Substitutions in a nanobody designed against a monooxygenase

A methionine on a helix of the target, a monooxygenase, offers its flexible, nonpolar side chain to an incoming binder. The site around it combines a helical face dotted with glutamates and lysines with a neighbouring strand. The binder is a nanobody (VHH) of 118 residues. All structures and binding outcomes here come from computation, and none has been measured.

Target sequence: MSKKILQINFKFKVPRTDYEKATFDQFAKPIANVKGLLWKVWIINEEKKEAGGIYLFNDESSLKAYIEGNIVAEVMKHPALSDIDAKIFDVMDKHSNVTHGPIG

Starting nanobody: QVQLQESGGGLVQAGGSLRLSCAASAAVSEFAVYGWYRQAPGKERAAAAAANKRGGTFAADSVKGRFTISRDNAKNTVYLQMNSLKPEDTAVYYCAALYRSGELGVYWGQGTQVTVSS

Predicted starting complex, target first:
């Protein structure tokens, strides 16, 4: 099956340093072991208090298993986060390859 | 599009109980994550309880042991059982779900008022 992009964005209600420290052990380390995840780029805009990530999954079934699992549920209920948004995109392979996108 | 409609709110005395319902236009068995969020006067909306498709349930520290989230797949409804209610539980309660039926999204209901008098 084709590779999929998951984009999750949210607002955070704590200082950036607290956000970074809290998410490293709770989310970054477990996410590194997610089956079918090829990479995640963590993104942040400190001035807007917005953060999130862009994930490349090997296939849709791996992405589906991730969003149905405990990690995303913890994000959805986390008291320091709000306005959670999640979107799935197909990869435009030809364009991505021409622009050196890290799609495999 | 997924439509979510809350009901069951109202006025209740401290120590009392309420059960909120969230009727869905899509199969709740397919919700990746579903939950109840609340917005108290003058505060930002915050999660109260959530559950995932795998059956895991999660609750905010302020409501642990008092609120229980559940669903009935046959009735396409998500529930929040609220026990031992306190005045600080006064808020508008919203049902929300992470779901994909074509497009992935977080879908929200319109809210139902819960008022807990002392």
């Amino acid at each position: 099956m084709s590779k999929k992009i998951l984009q999750i964005n949210f607002k955070f209600k704590v200082p950036r340093t607290d956000y970074e420290k809290a998410t490293f052990d709770q989310f970054a380390k477990p996410i590194a072991n997610v089956k079918g995840l090829l990479w995640k780029v963590w993104i942040i805009n400190e001035e807007k208090k917005e953060a999130g990530g862009i994930y490349l999954f090997n296939d849709e079934s791996s992405l589906k298993a991730y969003i149905e699992g405990n990690i995303v549920a913890e994000v959805m209920k986390h008291p320091a986060l709000s306005d959670i948004d999640a979107k799935i995109f197909d990869v435009m392979d030809k364009h991505s390859n021409v622009t050196h996108g890290p799609i495999g | 599009q997924v439509q979510l409609q809350e009901s069951g709110g109202g006025l209740v005395q401290a120590g009392g109980s309420l059960r909120l319902s969230c009727a869905a236009s899509a199969a709740v068995s397919e919700f990746a994550v579903y939950g109840w969020y609340r917005q108290a006067p003058g505060k930002e909306r915050a999660a109260a309880a959530a559950a995932n498709k795998r059956g895991g349930t999660f609750a905010a520290d302020s409501v642990k042991g008092r609120f229980t989230i559940s669903r009935d797949n046959a009735k396409n409804t998500v529930y929040l059982q609220m026990n031992s209610l306190k005045p600080e539980d006064t808020a508008v309660y919203y049902c929300a779900a992470l779901y994909r039926s074509g497009e992935l999204g977080v879908y929200w209901g319109q809210g139902t008022q819960v008022t807990v008098s002392s």

Numbering runs sequentially along each chain and follows no antibody scheme. In the starting model, CDR1 and CDR2 lie against the helical face, CDR3 reaches toward the strand, and the framework joins in, with binder Y37 hydrogen-bonding to the backbone of target M76 and binder E44 forming a salt bridge with target K13. Every substitution is in the binder, and each mutant is compared with the parent sequence, meaning the best design up to that point.

Mutant 1. L104I changes a CDR3 leucine that rests against target strand residues A86, K87 and I88. For binding to the target, the substitution is predicted to be roughly neutral, and it is not kept. The isoleucine still meets target I88 but trades A86 and K87 for K64. Elsewhere, binder R45 and R100 gain salt bridges to target D83 and E68, while binder K53 loses its own bridge to E68. A nonpolar side chain of the same size seems acceptable here, with the shifted contacts perhaps cancelling out.

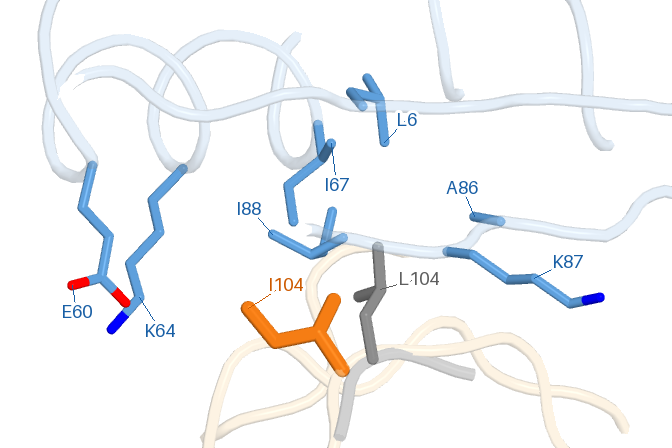
L104I among target residues including K64, A86, K87 and I88, with the old side chain in gray, the new one in orange and the target's residues in blue. Only one of the repeated predictions is pictured each time, with dashes for its possible hydrogen bonds; the text goes by what most predictions agree on, which may be fewer bonds.

Mutant 2. K53I and L104N are made together. K53, in CDR2, lies along target E68 and forms a salt bridge with it, though it also sits near the like charge of target K64; L104 covers the target strand from A86 to I88. The pair may well bind less tightly than the parent sequence, according to the prediction, and is dropped. The model cannot place this mutant reliably. Removing a charge pair and putting a polar amide against a nonpolar patch could each do harm, and their effects cannot be separated.

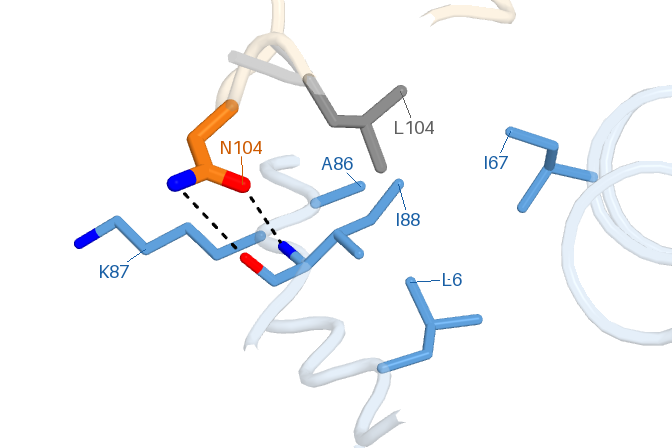
L104N shown with target L6, I67, A86, K87 and I88.

Mutant 3. R100Y replaces a CDR3 arginine that forms a salt bridge with target E60, leans on target I88 and comes close to the positive charge of target K4. Against the parent sequence, the substitution is predicted to make a better binder, and it is carried forward. The tyrosine hydrogen-bonds to target E60 and lies against E60, K64, I67 and I88. It probably suits this mixed surface because the hydroxyl keeps a polar link to the glutamate while the ring covers nonpolar atoms, with no charge to repel nearby lysines.

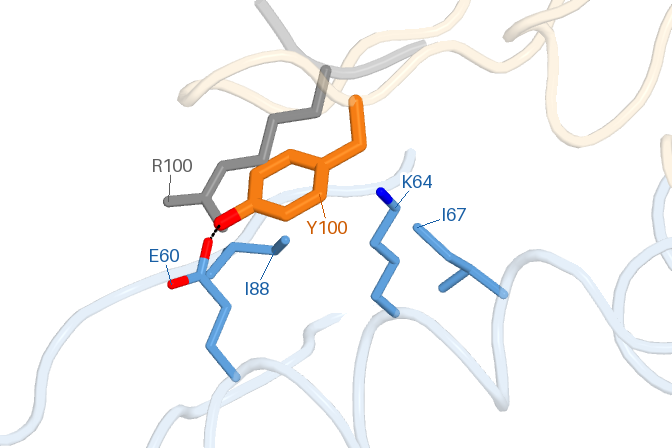
R100Y beside target E60, K64, I67 and I88.

Mutant 4. K53N, made alone, changes the CDR2 lysine that pairs with target E68. Should it be made, recognition of the target is expected to deteriorate, so the lysine stays. The asparagine finds no lasting partner on the target. Being shorter and uncharged, it cannot reproduce the salt bridge, which appears to be worth more than any relief from repulsion by target K64.

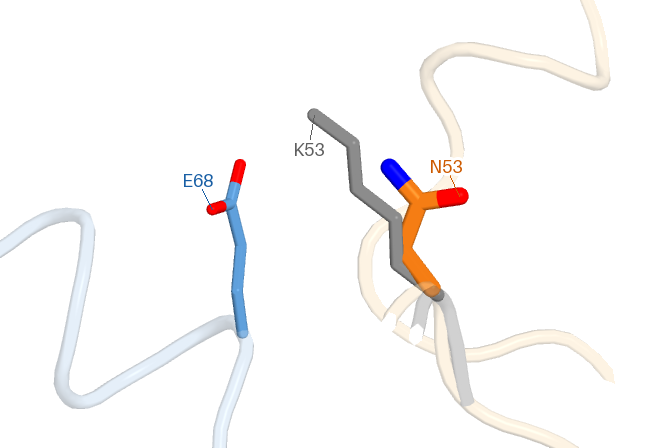
K53N next to target E68.

Mutant 5. G56D adds an acidic side chain at a CDR2 position that has no consistent contact with the target. Under this substitution, the predicted affinity hardly moves, and the parent sequence is retained. The aspartate only grazes target N70. Binder V33 and Y37 pick up contacts with target V72 and M76, while binder R54 loses its contact with target G69 and its hydrogen bond to the backbone of A65. Position 56 probably lies too near the rim to matter much.

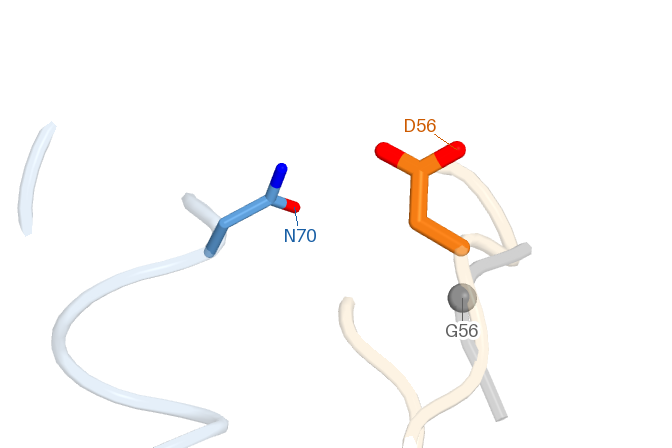
G56D next to target N70.

Mutant 6. F58L alters a CDR2 phenylalanine that, in the parent sequence, rests on target K77. The computed binding call is essentially no change, and the substitution is not adopted here. The leucine touches target A73 and E74 as well as K77, and nearby the contact with target G69 passes from binder R54 to N52. An aliphatic side chain seems to serve about as well as a ring on this stretch of helix, and the wider contact brings no evident advantage.

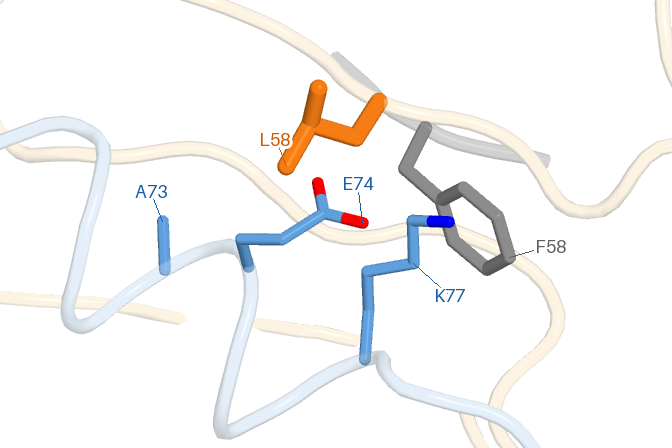
F58L against target A73, E74 and K77.

Mutant 7. V106G removes the side chain of a CDR3 valine that sits against target M76. For binding to the target, the substitution is predicted to be strongly detrimental, and it is discarded. No dependable arrangement of the complex emerges. Glycine would leave the methionine uncovered on this side and could also loosen the loop, either of which might account for the loss.

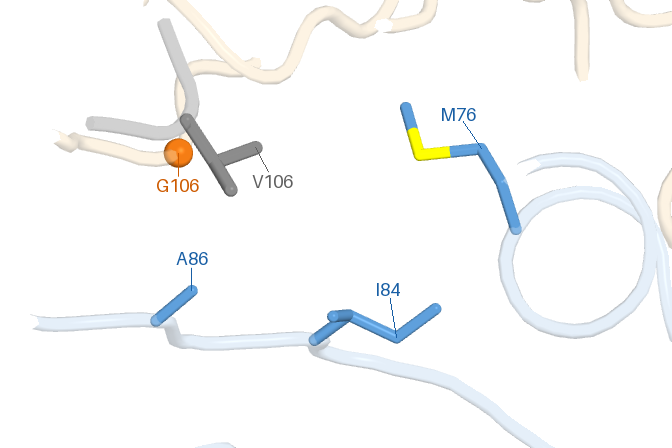
V106G shown with target M76, I84 and A86.

Mutant 8. F58L is now combined with V106I, changing the residues that touch target K77 and M76, respectively. The double mutant may well bind more tightly than the parent sequence, by prediction, and both substitutions are carried forward. L58 again spans target A73, E74 and K77, while I106 keeps M76 and extends to target I84. Because F58L alone made little difference on the same parent, V106I is the likelier source of the gain, although the two may cooperate. Its extra carbon plausibly fills nonpolar space between the target's methionine and isoleucine.

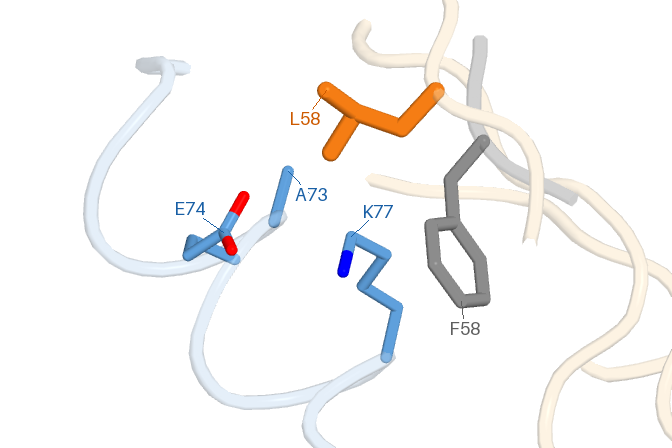
F58L, one of this mutant's two substitutions, against target A73, E74 and K77.

Mutant 9. I106R puts a long, charged side chain in place of the isoleucine that contacts target M76 and I84. Against the parent sequence, it is predicted to leave a much poorer binder, and I106 is retained. The arginine still touches target M76 but no longer I84. Its charged tip gains no salt bridge, even with target D85 in the vicinity, so it probably pays for entering a nonpolar spot and gets little in return.

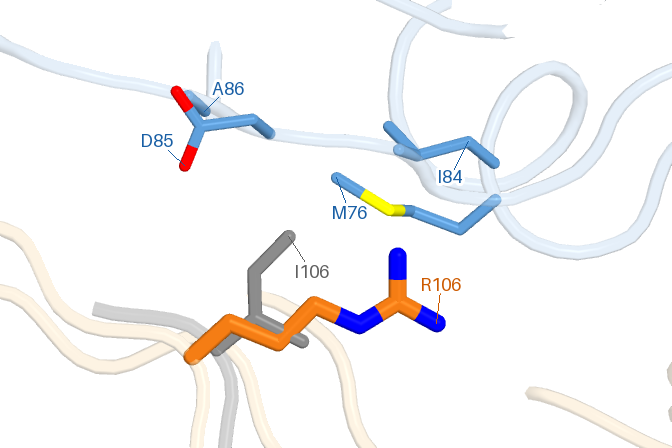
I106R among target M76, I84, D85 and A86.

Mutant 10. A50Y and L104K are introduced together. A50, in CDR2, only brushes target K77, while L104 lies on target A86 and I88. Should both be made, recognition of the target is expected to deteriorate sharply, and neither is kept. The model gives no trustworthy placement for the binder. A tyrosine may be too bulky so close to the helix, and a lysine may be ill suited to the nonpolar patch beside target K87, but the blame cannot be assigned to either one.

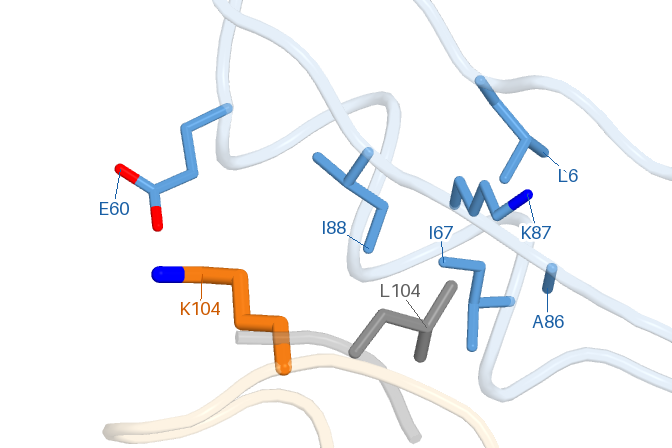
L104K shown with target residues including I67, A86, K87 and I88.

Mutant 11. V33M lengthens a CDR1 valine that nestles against target A73 and M76. Under this substitution, the predicted affinity moves steeply downward, so the valine remains. The methionine touches the same target residues, and the contacts therefore do not explain the result. One possibility is that a compact side chain already fills this space and a longer one fits only with strain.

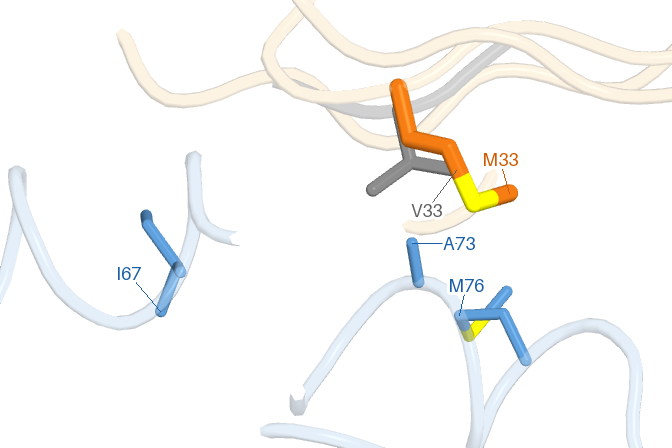
V33M beside target I67, A73 and M76.

Mutant 12. A32Y places an aromatic ring where a CDR1 alanine meets target I67 and E68. The computed binding call is a large loss, and the substitution is rejected. The mutant has no well-determined position on the target. The alanine's methyl group already reaches the target surface, which suggests that there is little room for a ring unless the loop backs away.

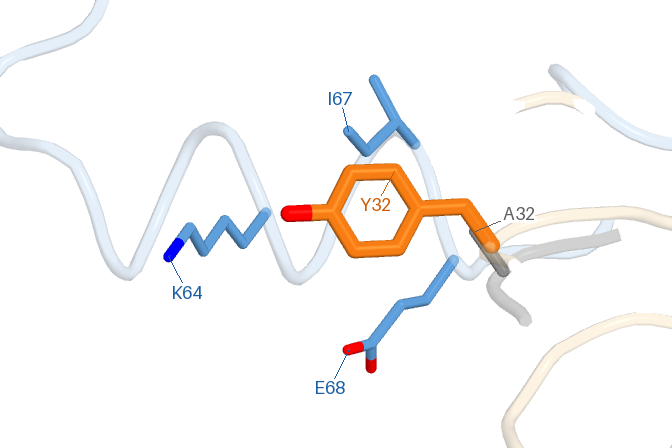
A32Y shown with target K64, I67 and E68.

Mutant 13. Y100L replaces the CDR3 tyrosine that hydrogen-bonds to target E60 and lies against E60, K64, I67 and I88. For binding to the target, the substitution is predicted to be detrimental, and Y100 stays. The leucine keeps target I67 and I88 but loses E60 and K64, while binder I106 gains a contact with target D85. Nonpolar bulk alone seems insufficient, and the tyrosine's reach and hydroxyl are probably part of its value.

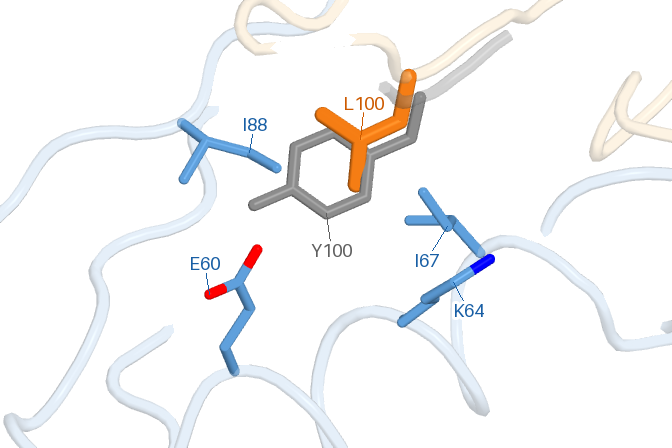
Y100L beside target E60, K64, I67 and I88.

Mutant 14. A32K offers a positive charge at the CDR1 alanine that touches target I67 and E68. Taken alone, this variant may well bind far less tightly than the parent sequence, the prediction indicates, and it is set aside. The model does not settle on a convincing complex. Although a lysine could in principle pair with target E68, that glutamate already has binder K53 as a partner, and the long side chain probably meets the same shortage of space as tyrosine.

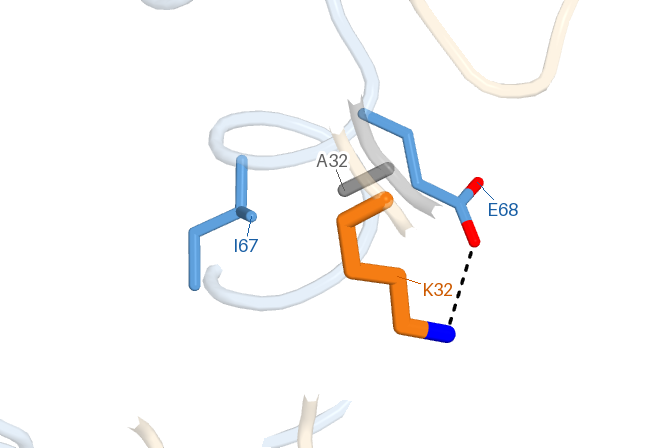
A32K shown with target I67 and E68.

Mutant 15. L104D swaps the CDR3 leucine lying on target A86 and I88 for an acidic residue. Against the parent sequence, it is predicted to leave a far poorer binder, and the leucine is retained. The binding geometry becomes too uncertain to read. Burying a carboxylate against nonpolar side chains is costly, and nearby target K87 apparently does not compensate. This single substitution supports a need for nonpolar character at position 104, which the double mutants carrying asparagine and lysine could only suggest.

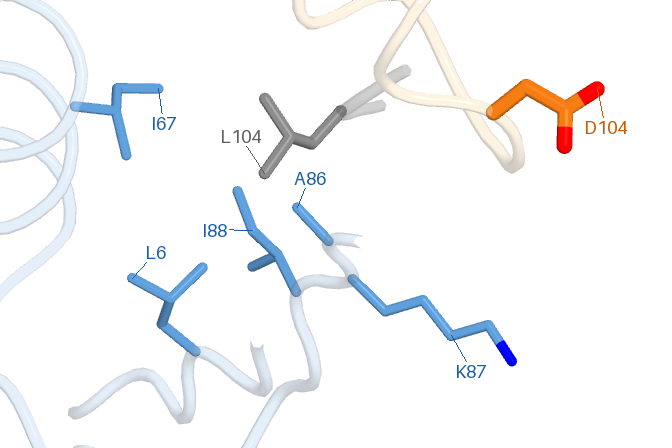
L104D laid onto the earlier design's pose, with target L6, I67, A86, K87 and I88.

Mutant 16. A50V modestly enlarges the CDR2 alanine that makes only glancing contact with target K77. Should it be made, recognition of the target is expected to improve greatly, and the substitution joins the parent sequence. The valine sits against both target A73 and K77, although binder Y100 loses its contact with target I67. The added methyl groups probably close a gap over the helix, covering the small alanine and the hydrocarbon stem of the lysine.

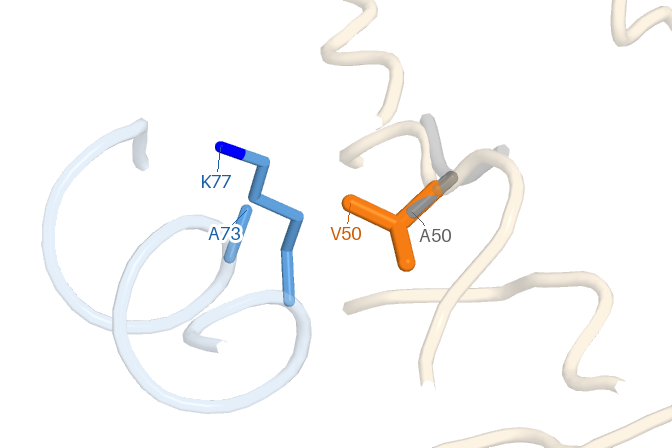
A50V against target A73 and K77.

Mutant 17. A32G strips the methyl group that touches target I67 and E68. Under this substitution, the predicted affinity moves downward, and the alanine is kept. The glycine is left with only faint contact to those residues. Binder L98 and Y100 gain contact with target I67, but binder V50 loses target A73 and binder N52 loses target G69. The methyl group seems to provide useful filling and may help seat the neighbouring CDR2.

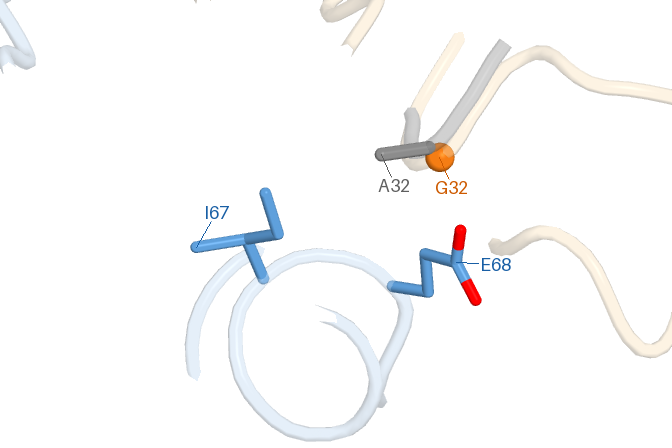
A32G beside target I67 and E68.

Mutant 18. A32T puts a small, branched, polar side chain at the same alanine, next to target I67 and E68. The computed binding call is a large loss, and the parent sequence stands. The threonine keeps both contacts, while binder L98 loses target M76 and binder Y100 exchanges target K64 for I67. These modest shifts do not readily explain so large an effect. Together with the tyrosine, lysine and glycine results, it suggests a space closely matched to one methyl group.

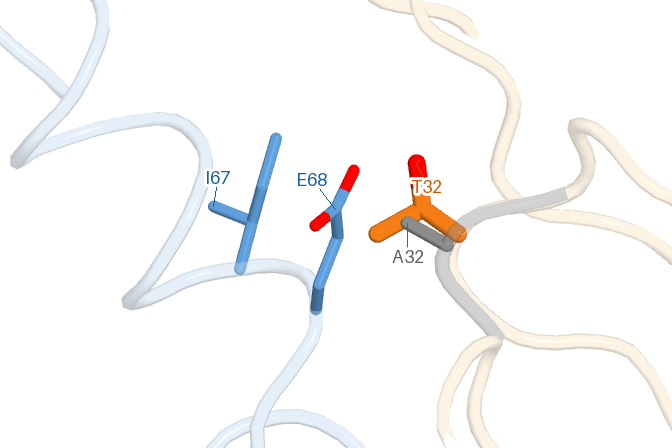
A32T beside target I67 and E68.

Mutant 19. L58N is paired with L104I. In the parent sequence, L58 spans target A73, E74 and K77, and L104 covers target A86, K87 and I88. For binding to the target, the pair is predicted to be detrimental, and neither substitution is kept. N58 touches only target K77, whereas I104 holds the strand contacts and adds target I67. Binder V50 also loses target A73, and binder L98 loses target M76. Reduced nonpolar cover of the helix is a plausible cause, since L104I was about neutral earlier, but that was on a different parent and L58N is not tested alone.

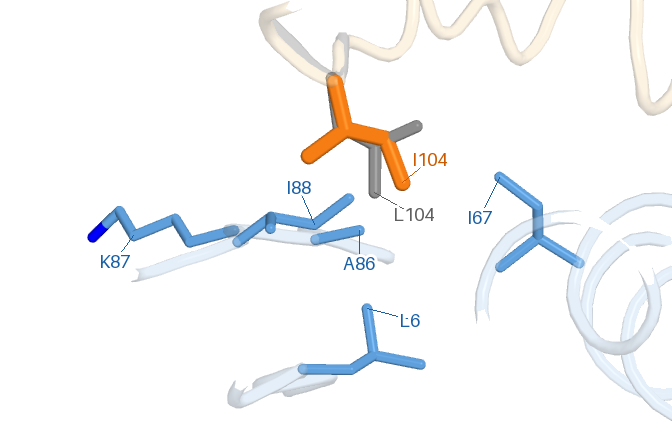
L104I, one of this mutant's two substitutions, among target L6, I67, A86, K87 and I88.

The best design overall is mutant 16, which carries A50V, F58L, R100Y and V106I. It is predicted to bind far better than the starting nanobody, and its interface is modelled with confidence.

Final nanobody: QVQLQESGGGLVQAGGSLRLSCAASAAVSEFAVYGWYRQAPGKERAAAAVANKRGGTLAADSVKGRFTISRDNAKNTVYLQMNSLKPEDTAVYYCAALYYSGELGIYWGQGTQVTVSS

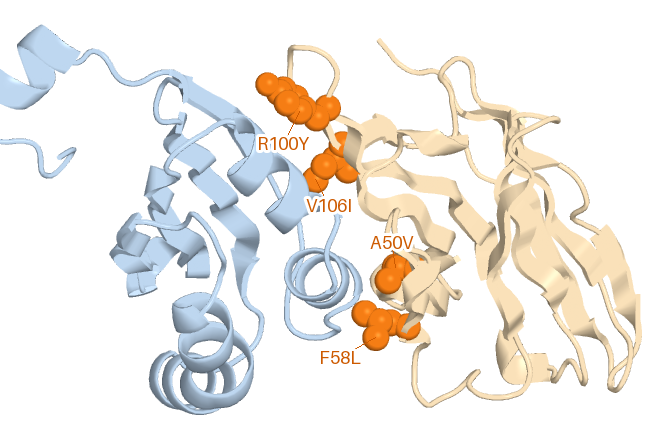
The whole final complex, with the target in pale blue, the binder in pale orange and the side chains that differ from the start as orange spheres.

For this target, the predictions favor closely fitted nonpolar side chains around the helix bearing A73, M76 and K77. On the binder, that means valine at 33 and 50, leucine or phenylalanine at 58, and isoleucine at 106, which joins L98 in covering target M76 and also reaches I84. Binder position 104 is best filled by leucine, or possibly isoleucine, against the target strand around I88, and position 32 by alanine against target I67 and E68. The favored polar contacts are a tyrosine at binder position 100, hydrogen-bonded to target E60, and a lysine at 53, paired with target E68. Framework Y37 and E44 keep their links to target M76 and K13, though their importance is untested.

The predictions argue against aspartate at binder position 104 and arginine or glycine at 106, and by inference against charge on either nonpolar patch. They also disfavor lengthening V33 to methionine, trading Y100 for leucine or K53 for asparagine, and every replacement tried for A32, whether larger or smaller. Added bulk is favored where a small nonpolar increment appears to fill a gap, as at position 50, and disfavored where the binder already sits snugly against the target.